Scientist: The target is a HicA family toxin from a type II toxin-antitoxin system of a Phycisphaerales bacterium, possibly a single domain of it. The binder is an antibody Fv.

Target sequence: MPLPKGLRPRQVVRALQRAGWTVARQAGGHLILSKPGRRPIPVPQHKTIKTGLLRRIIVEAGLTVDEFNDLR

Starting design: VH: QVQLVESGGGSVQPGRSLRLSCEASGFTFSKYAMHWVRQPPGKGLEWVSSINSDGSNTAYADSVKGRFTISRDNARNSLYLQMNSLRLEDTAFYYCAKSYYPSTSIFGRIDYWGQGTLVTVSS VL: QSVLTQPPSASGTPGQRVTISCSGSSSNVDIDNVYWYQQLPGTAPKLLIYRTSNRASGVPDRFSGSRSGTSASLAISGLRSEDEADYYCAALSDSLNSPYVFGTGTKVTVL

A model of the two together, with the target as the first chain:
Amino acid sequence: MPLPKGLRPRQVVRALQRAGWTVARQAGGHLILSKPGRRPIPVPQHKTIKTGLLRRIIVEAGLTVDEFNDLR
Amino acid sequence: QVQLVESGGGSVQPGRSLRLSCEASGFTFSKYAMHWVRQPPGKGLEWVSSINSDGSNTAYADSVKGRFTISRDNARNSLYLQMNSLRLEDTAFYYCAKSYYPSTSIFGRIDYWGQGTLVTVSS
Amino acid sequence: QSVLTQPPSASGTPGQRVTISCSGSSSNVDIDNVYWYQQLPGTAPKLLIYRTSNRASGVPDRFSGSRSGTSASLAISGLRSEDEADYYCAALSDSLNSPYVFGTGTKVTVL
């Protein structure tokens, strides 16, 4: 499954928001996204999201790459 | 095969109420977000309301907010739209539609639509 | 609020190529993720294209989607009489409380 490359934080946060996550707070250069019943997801807010981190974010969000691509 | 069958349409006077039902089969209903989309005769599509898989998140178009209520009964594979205080502009075919992904999101691609039920509001 | 504008009609003879545009009237609509639906006369809409250019399962390859600048396009090559239908684009809204915006619709006539 090809991951999108070079995503900005805003694109990743938007997909998570569309997946039902909310920005709960900001800490240490990260936006902390929350969803009831799930562990928080930290997203760096000031740099391009590398492919390895993006895959972890997608998995932790409970999304497939295909679904994530529909939401971004 | 996915099947969505709407019912409960009819003709009513302004100010009255109707309840639409959608019976689902051919997929695990409880895992999918569901939608109502309407189409006035001879006109375009308008999103009306959405509900996520467990019913914990609902959304409404501004034109129907406060008057329409979406609900679901996962044990009966049924989606509902309670329509109160009906107006002339609510006249339309009402389609039941399902999300493509088994997901808690009301966003994403809609992949299957029922055939619709006609609601006519007239004096 | 947000509107996706389409031409009200388009026409062609069998075998011709017809193109339908879909443009956003505001920056609040993400045209990178445009869907296209076909609605044959008297039937429910059917998904043709998702994520701007991907064909849904079972959709013939004479249907294609693309993006140019601030608008998306659906093209029907090798036009056939069975393609006579209404076509709607749709996109996700920036509003988390209103997930879908549909286009104004285009009636395609096969001459």

Where is the site?

Colleague: Mostly on helices, around Arg14, Gln17, Arg18 and Ala19, and Asp66, Glu67, Asn69, Asp70 and Leu71, with Lys35 and Arg72 in loops. All structures and outcomes here are computed, not measured. Numbering is sequential along each chain. Binder residues are marked VH or VL, and the rest are the target's.

Scientist: The first round changes VH tyrosine 101 to phenylalanine and VL leucine 96 to isoleucine. The tyrosine lies against Asp66, Glu67 and Asp70, hydrogen bonding to Asp66 and the nearby backbone. The leucine rests on Gln17 and Arg18. Is the variant at least as good as the start?

Colleague: Yes, it is predicted to match it. VH Phe101 keeps the packing without the hydrogen bonds, and VL Ile96 makes no steady contact, so the hydroxyl and leucine both seem dispensable. The start remains the running best.

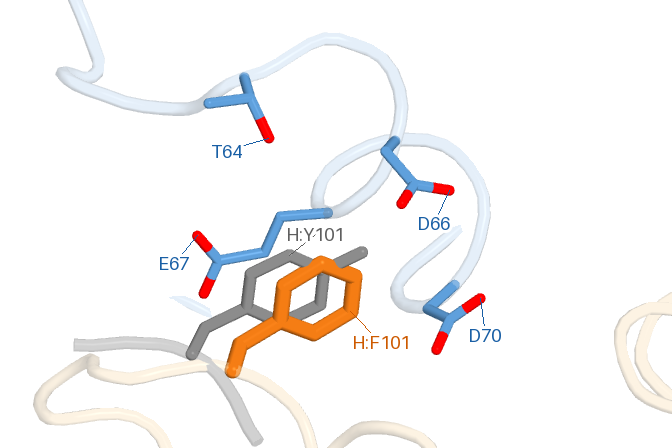
VH tyrosine 101 to phenylalanine near Asp66, Glu67 and Asp70, with the old side chain gray, the new one orange and target residues blue. In every panel, a dashed line is a polar contact in that particular model; only those that persist from model to model count as bonds in the text.

Scientist: Next are VH phenylalanine 107 to glycine and VH glycine 108 to alanine, in CDR-H3. The former leans on Arg18, and the latter grazes Leu71. Is this a downgrade?

Colleague: No, a lateral move in the predictions. The ring's contact and some neighboring hydrogen bonds disappear, but new ones from VH Tyr101 and VL Tyr35 to Asp70 may compensate. Neither substitution is kept.

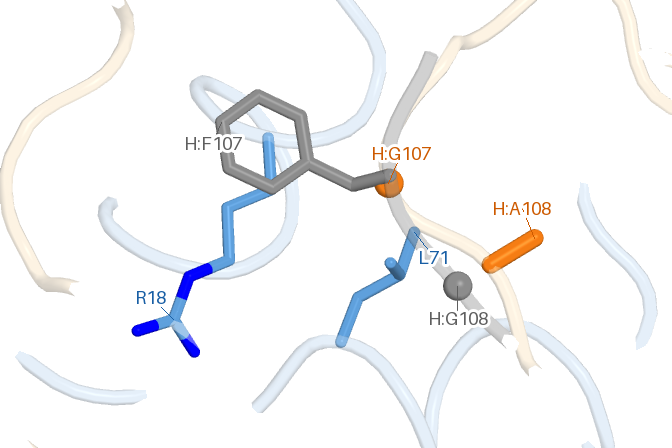
VH phenylalanine 107 to glycine and glycine 108 to alanine, with Arg18 and Leu71.

Scientist: VL Asp30, in CDR-L1, brushes Arg18 and Arg72. Does aspartate 30 to asparagine improve or spoil binding?

Colleague: It is predicted to do neither, and is dropped. The asparagine only skims Arg72, so the charge apparently contributes little in this design.

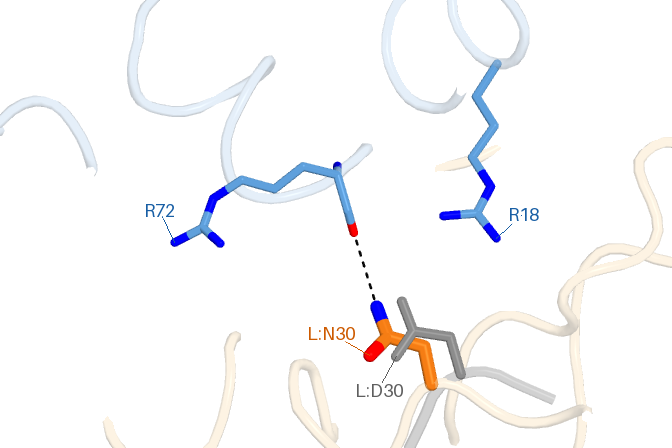
VL aspartate 30 to asparagine, with Arg18 and Arg72.

Scientist: Now VL tyrosine 50 to proline, a framework position just reaching Asp70. Does that hold up against the running best?

Colleague: No, it is predicted to fall short. The proline has no lasting contact, and CDR-H3 loses hydrogen bonds to Glu67 and Lys35. Proline may distort the framework supporting the loops.

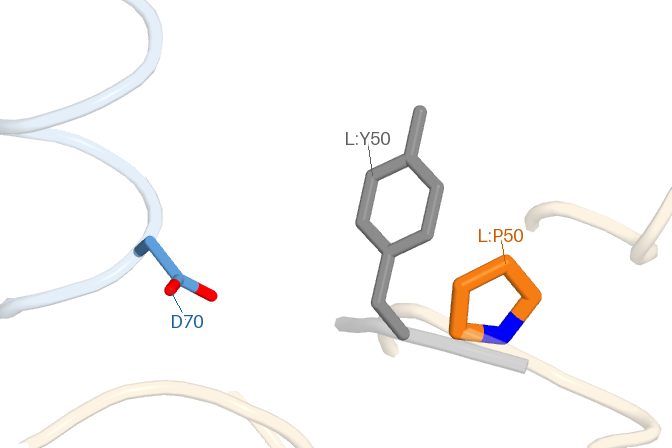
VL tyrosine 50 to proline, with Asp70.

Scientist: Take VH threonine 104 to aspartate with VL leucine 96 to serine. The threonine hydrogen bonds to Lys35, and the leucine covers Gln17 and Arg18. Should we consider that a step down?

Colleague: No, the modelled result is level, so the start stays. VH Asp104 forms a salt bridge with Lys35 and VL Asp94 gains one with Arg18, while the serine loses the leucine's packing. These could cancel, or each could matter little.

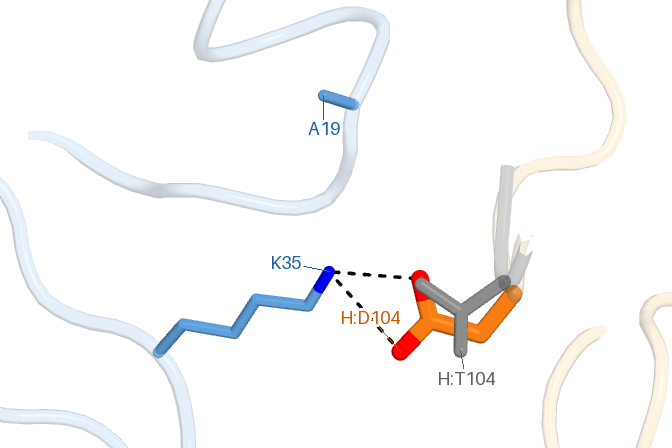
VH threonine 104 to aspartate, with Ala19 and Lys35.

Scientist: VH Arg109 forms salt bridges with Asp66 and Asp70, and VL Leu92 sits against Arg18. Do VH arginine 109 to valine and VL leucine 92 to isoleucine help or hurt?

Colleague: They hurt predicted binding badly, leaving no reliable pose. Valine cannot pair with the aspartates, a likely cause, though the isoleucine may contribute.

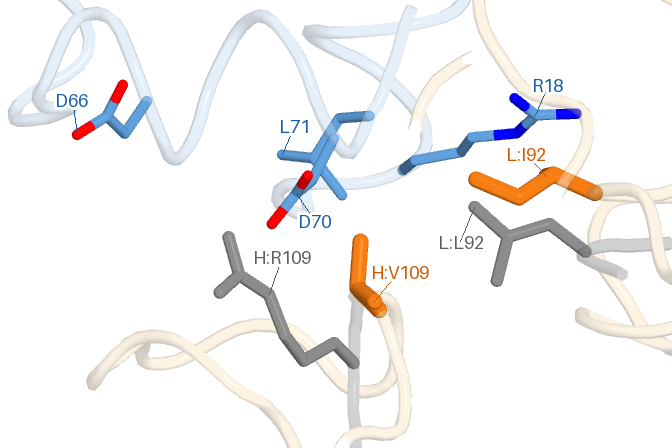
VH arginine 109 to valine and VL leucine 92 to isoleucine, with Arg18, Asp66, Asp70 and Leu71.

Scientist: What about VH arginine 109 to tyrosine and VL leucine 96 to proline, replacing the same partners of the aspartates and of Gln17 and Arg18? Does that clear the bar?

Colleague: No, it is predicted to fall far short, with no trustworthy placement. Tyrosine can hydrogen bond but lacks the positive charge that probably matters here. Proline could also bend CDR-L3.

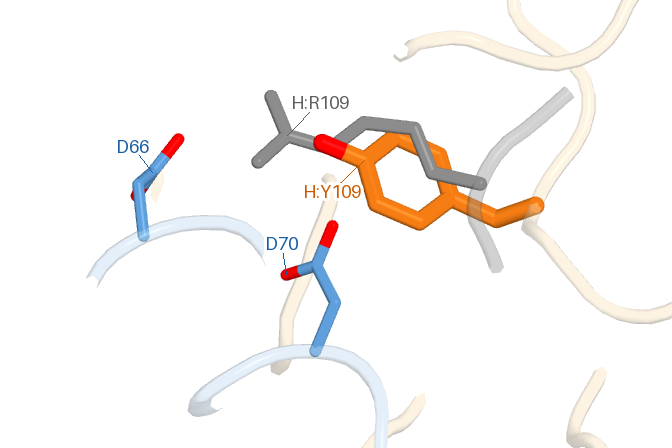
VH arginine 109 to tyrosine, laid onto the earlier pose, with Asp66 and Asp70.

Scientist: VL Ser93, in CDR-L3, hydrogen bonds to Arg18 through its own backbone. Is serine 93 to histidine a downgrade?

Colleague: No, it is predicted to be about equal, and isn't retained. The bond survives, presumably because it doesn't involve the side chain.

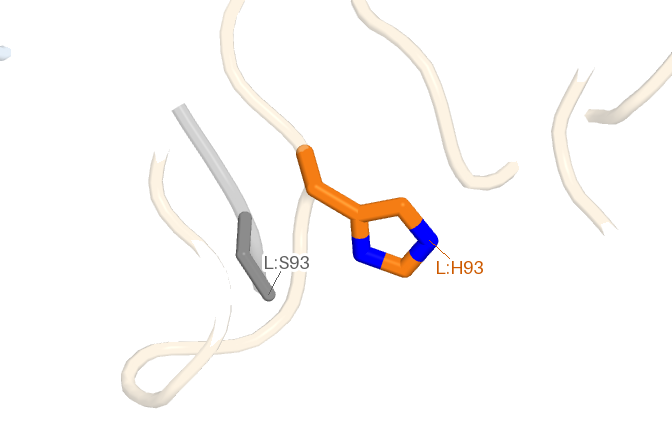
VL serine 93 to histidine, with no target residue close enough to draw.

Scientist: This round pairs VH threonine 104 to aspartate with VL leucine 92 to tyrosine. The old residues meet Lys35 and Arg18, respectively. What happens to binding?

Colleague: It is predicted to improve, making this the running best. The aspartate pairs with Lys35. The tyrosine still lies on Arg18, and also hydrogen bonds to the Asp70 backbone, linking both sides of the site. Neither substitution appears alone, so they share the credit.

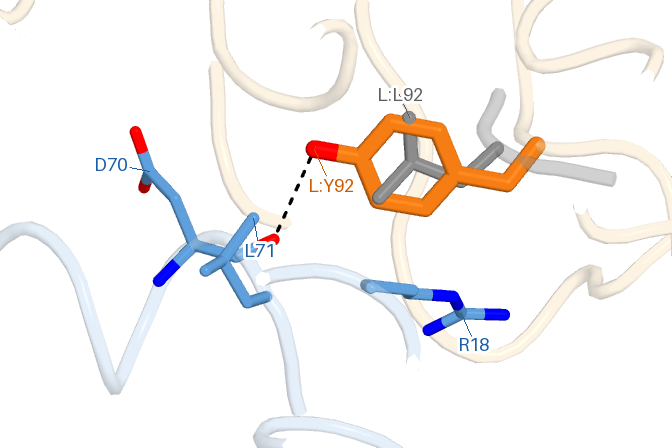
VL leucine 92 to tyrosine, with Arg18, Asp70 and Leu71.

Scientist: Then come VL arginine 51 to lysine and VL leucine 96 to isoleucine. The arginine, in CDR-L2, forms salt bridges with Asp66 and Asp70, bonds to the Asp66 backbone and lies along Asn69. The leucine contacts Gln17 and Arg18. Is the variant at least as good?

Colleague: No, it is predicted to be far worse. The pose shifts, the lysine keeps Asp70 but loses Asp66, and VH Ser103 releases Glu67. The isoleucine, now grazing Gln17 and Val23, was tolerated earlier, so suspicion falls on lysine, whose single amino group spans less than arginine's broad tip.

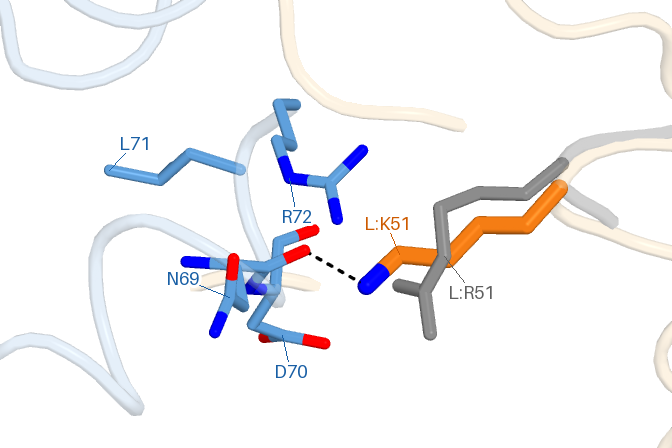
VL arginine 51 to lysine, with the old binder laid onto the new pose, near Asn69, Asp70, Leu71 and Arg72.

Scientist: In the running best, VL Asp32 pairs with Arg14, and VH Arg109 with Asp66 and Asp70. Are VH arginine 109 to threonine and VL aspartate 32 to tryptophan a step backward?

Colleague: Yes, a large predicted downgrade, with no dependable pose. Charge pairing is removed on both sides of the site, and either loss could be responsible.

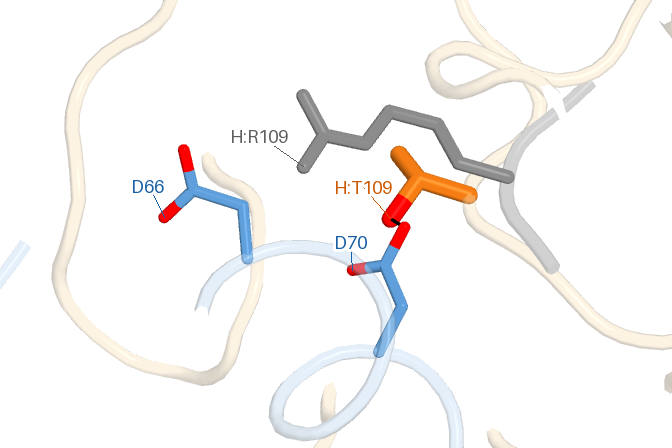
VH arginine 109 to threonine, with Asp66 and Asp70.

Scientist: VH Tyr101 now lies on Asp66, Glu67 and Asp70, hydrogen bonding to both aspartates. Does tyrosine 101 to histidine improve or spoil things?

Colleague: It improves predicted binding and joins the running best. Histidine keeps the packing and the Asp70 bond, but loses those to Asp66. A smaller ring that can take up positive charge may suit this acidic patch, though the contacts alone don't explain the gain.

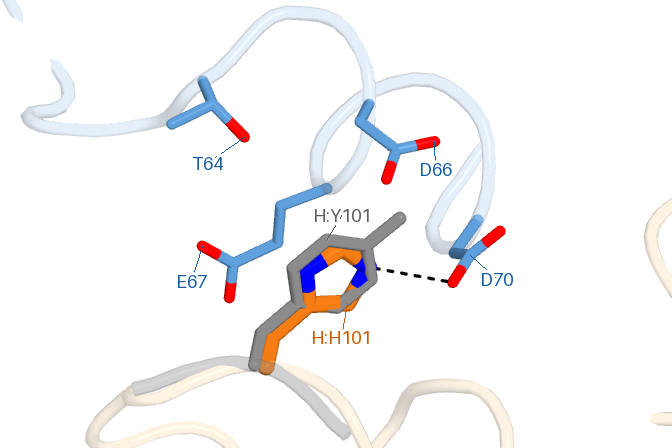
VH tyrosine 101 to histidine, with Asp66, Glu67 and Asp70.

Scientist: Consider VL aspartate 30 to arginine with VL arginine 51 to lysine. The aspartate now forms salt bridges with Arg14 and Arg18, and the arginine with Asp66 and Asp70. Does this measure up?

Colleague: No, the prediction is much worse. VL Arg30 puts positive charge beside Arg14 and Arg18, and VL Asp32 loses its pairing with Arg14. The lysine again bridges just one aspartate, this time Asp66. Repulsion and lost pairing probably both contribute.

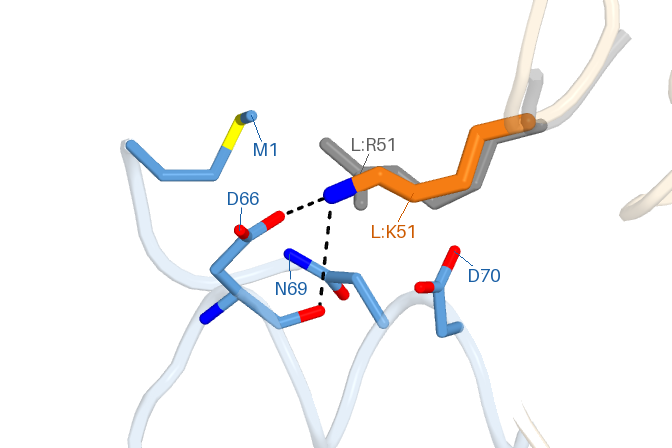
VL arginine 51 to lysine, with Asp66, Asn69 and Asp70.

Scientist: VL Ser93 now only brushes Arg18. Is serine 93 to glycine a downgrade?

Colleague: No, a predicted upgrade, and the new running best. Glycine makes the same faint contact, so the interface offers no explanation. Its backbone freedom may help CDR-L3 settle.

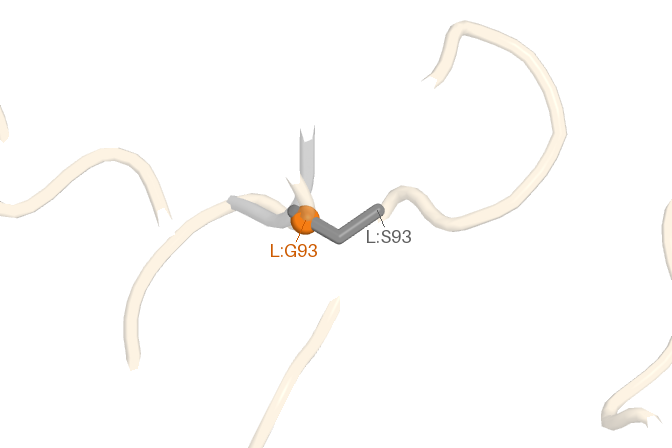
VL serine 93 to glycine, with no target residue close enough to draw.

Scientist: VL Asn33 hydrogen bonds to the backbone of Asn69 and Asp70, and VL Tyr35 skims Asp70. What do asparagine 33 to glutamate and tyrosine 35 to glycine do?

Colleague: They severely spoil predicted binding, and no credible pose emerges. Glutamate cannot donate hydrogen bonds as the amide does and brings negative charge near Asp70, while glycine may leave a cavity. Their effects can't be separated.

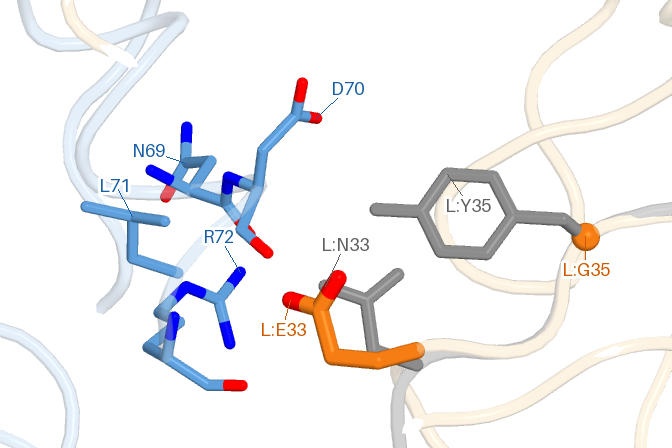
VL asparagine 33 to glutamate and tyrosine 35 to glycine, laid onto the earlier pose, with Asn69, Asp70, Leu71 and Arg72.

Scientist: Which design is best overall?

Colleague: The one carrying VH His101 and Asp104 with VL Tyr92 and Gly93. It is predicted to be far better than the start, with a confidently modelled interface.

Final design: VH: QVQLVESGGGSVQPGRSLRLSCEASGFTFSKYAMHWVRQPPGKGLEWVSSINSDGSNTAYADSVKGRFTISRDNARNSLYLQMNSLRLEDTAFYYCAKSYHPSDSIFGRIDYWGQGTLVTVSS VL: QSVLTQPPSASGTPGQRVTISCSGSSSNVDIDNVYWYQQLPGTAPKLLIYRTSNRASGVPDRFSGSRSGTSASLAISGLRSEDEADYYCAAYGDSLNSPYVFGTGTKVTVL

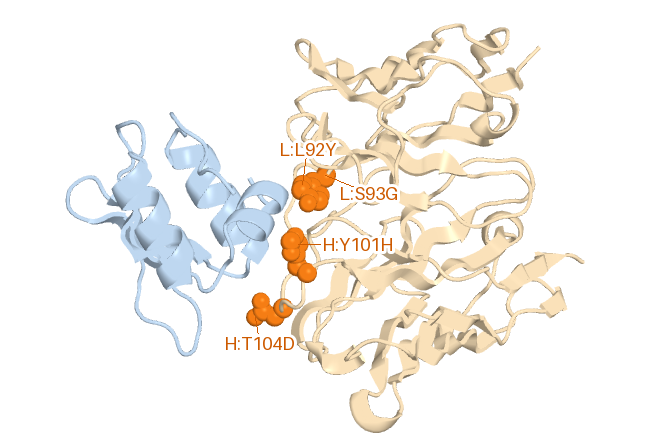
The whole final complex, target pale blue and binder pale orange, with side chains that differ from the start as orange spheres.

Scientist: So what does this target want?

Colleague: The predictions favor matching its charges. Around Asp66, Glu67 and Asp70, that means arginines at VH 109 and VL 51, histidine at VH 101 and a hydrogen bond donor at VL 33. Facing Arg14 and Arg18, they favor keeping the aspartates at VL 30 and 32. They also favor aspartate at VH 104 for Lys35 together with tyrosine at VL 92, and glycine at VL 93. VL 96 and VH 107 look more forgiving.

The predictions argue against proline at VL 50 and against placing like charges together. Every variant replacing either interface arginine fares far worse, even with lysine at VL 51, although each carries another substitution too.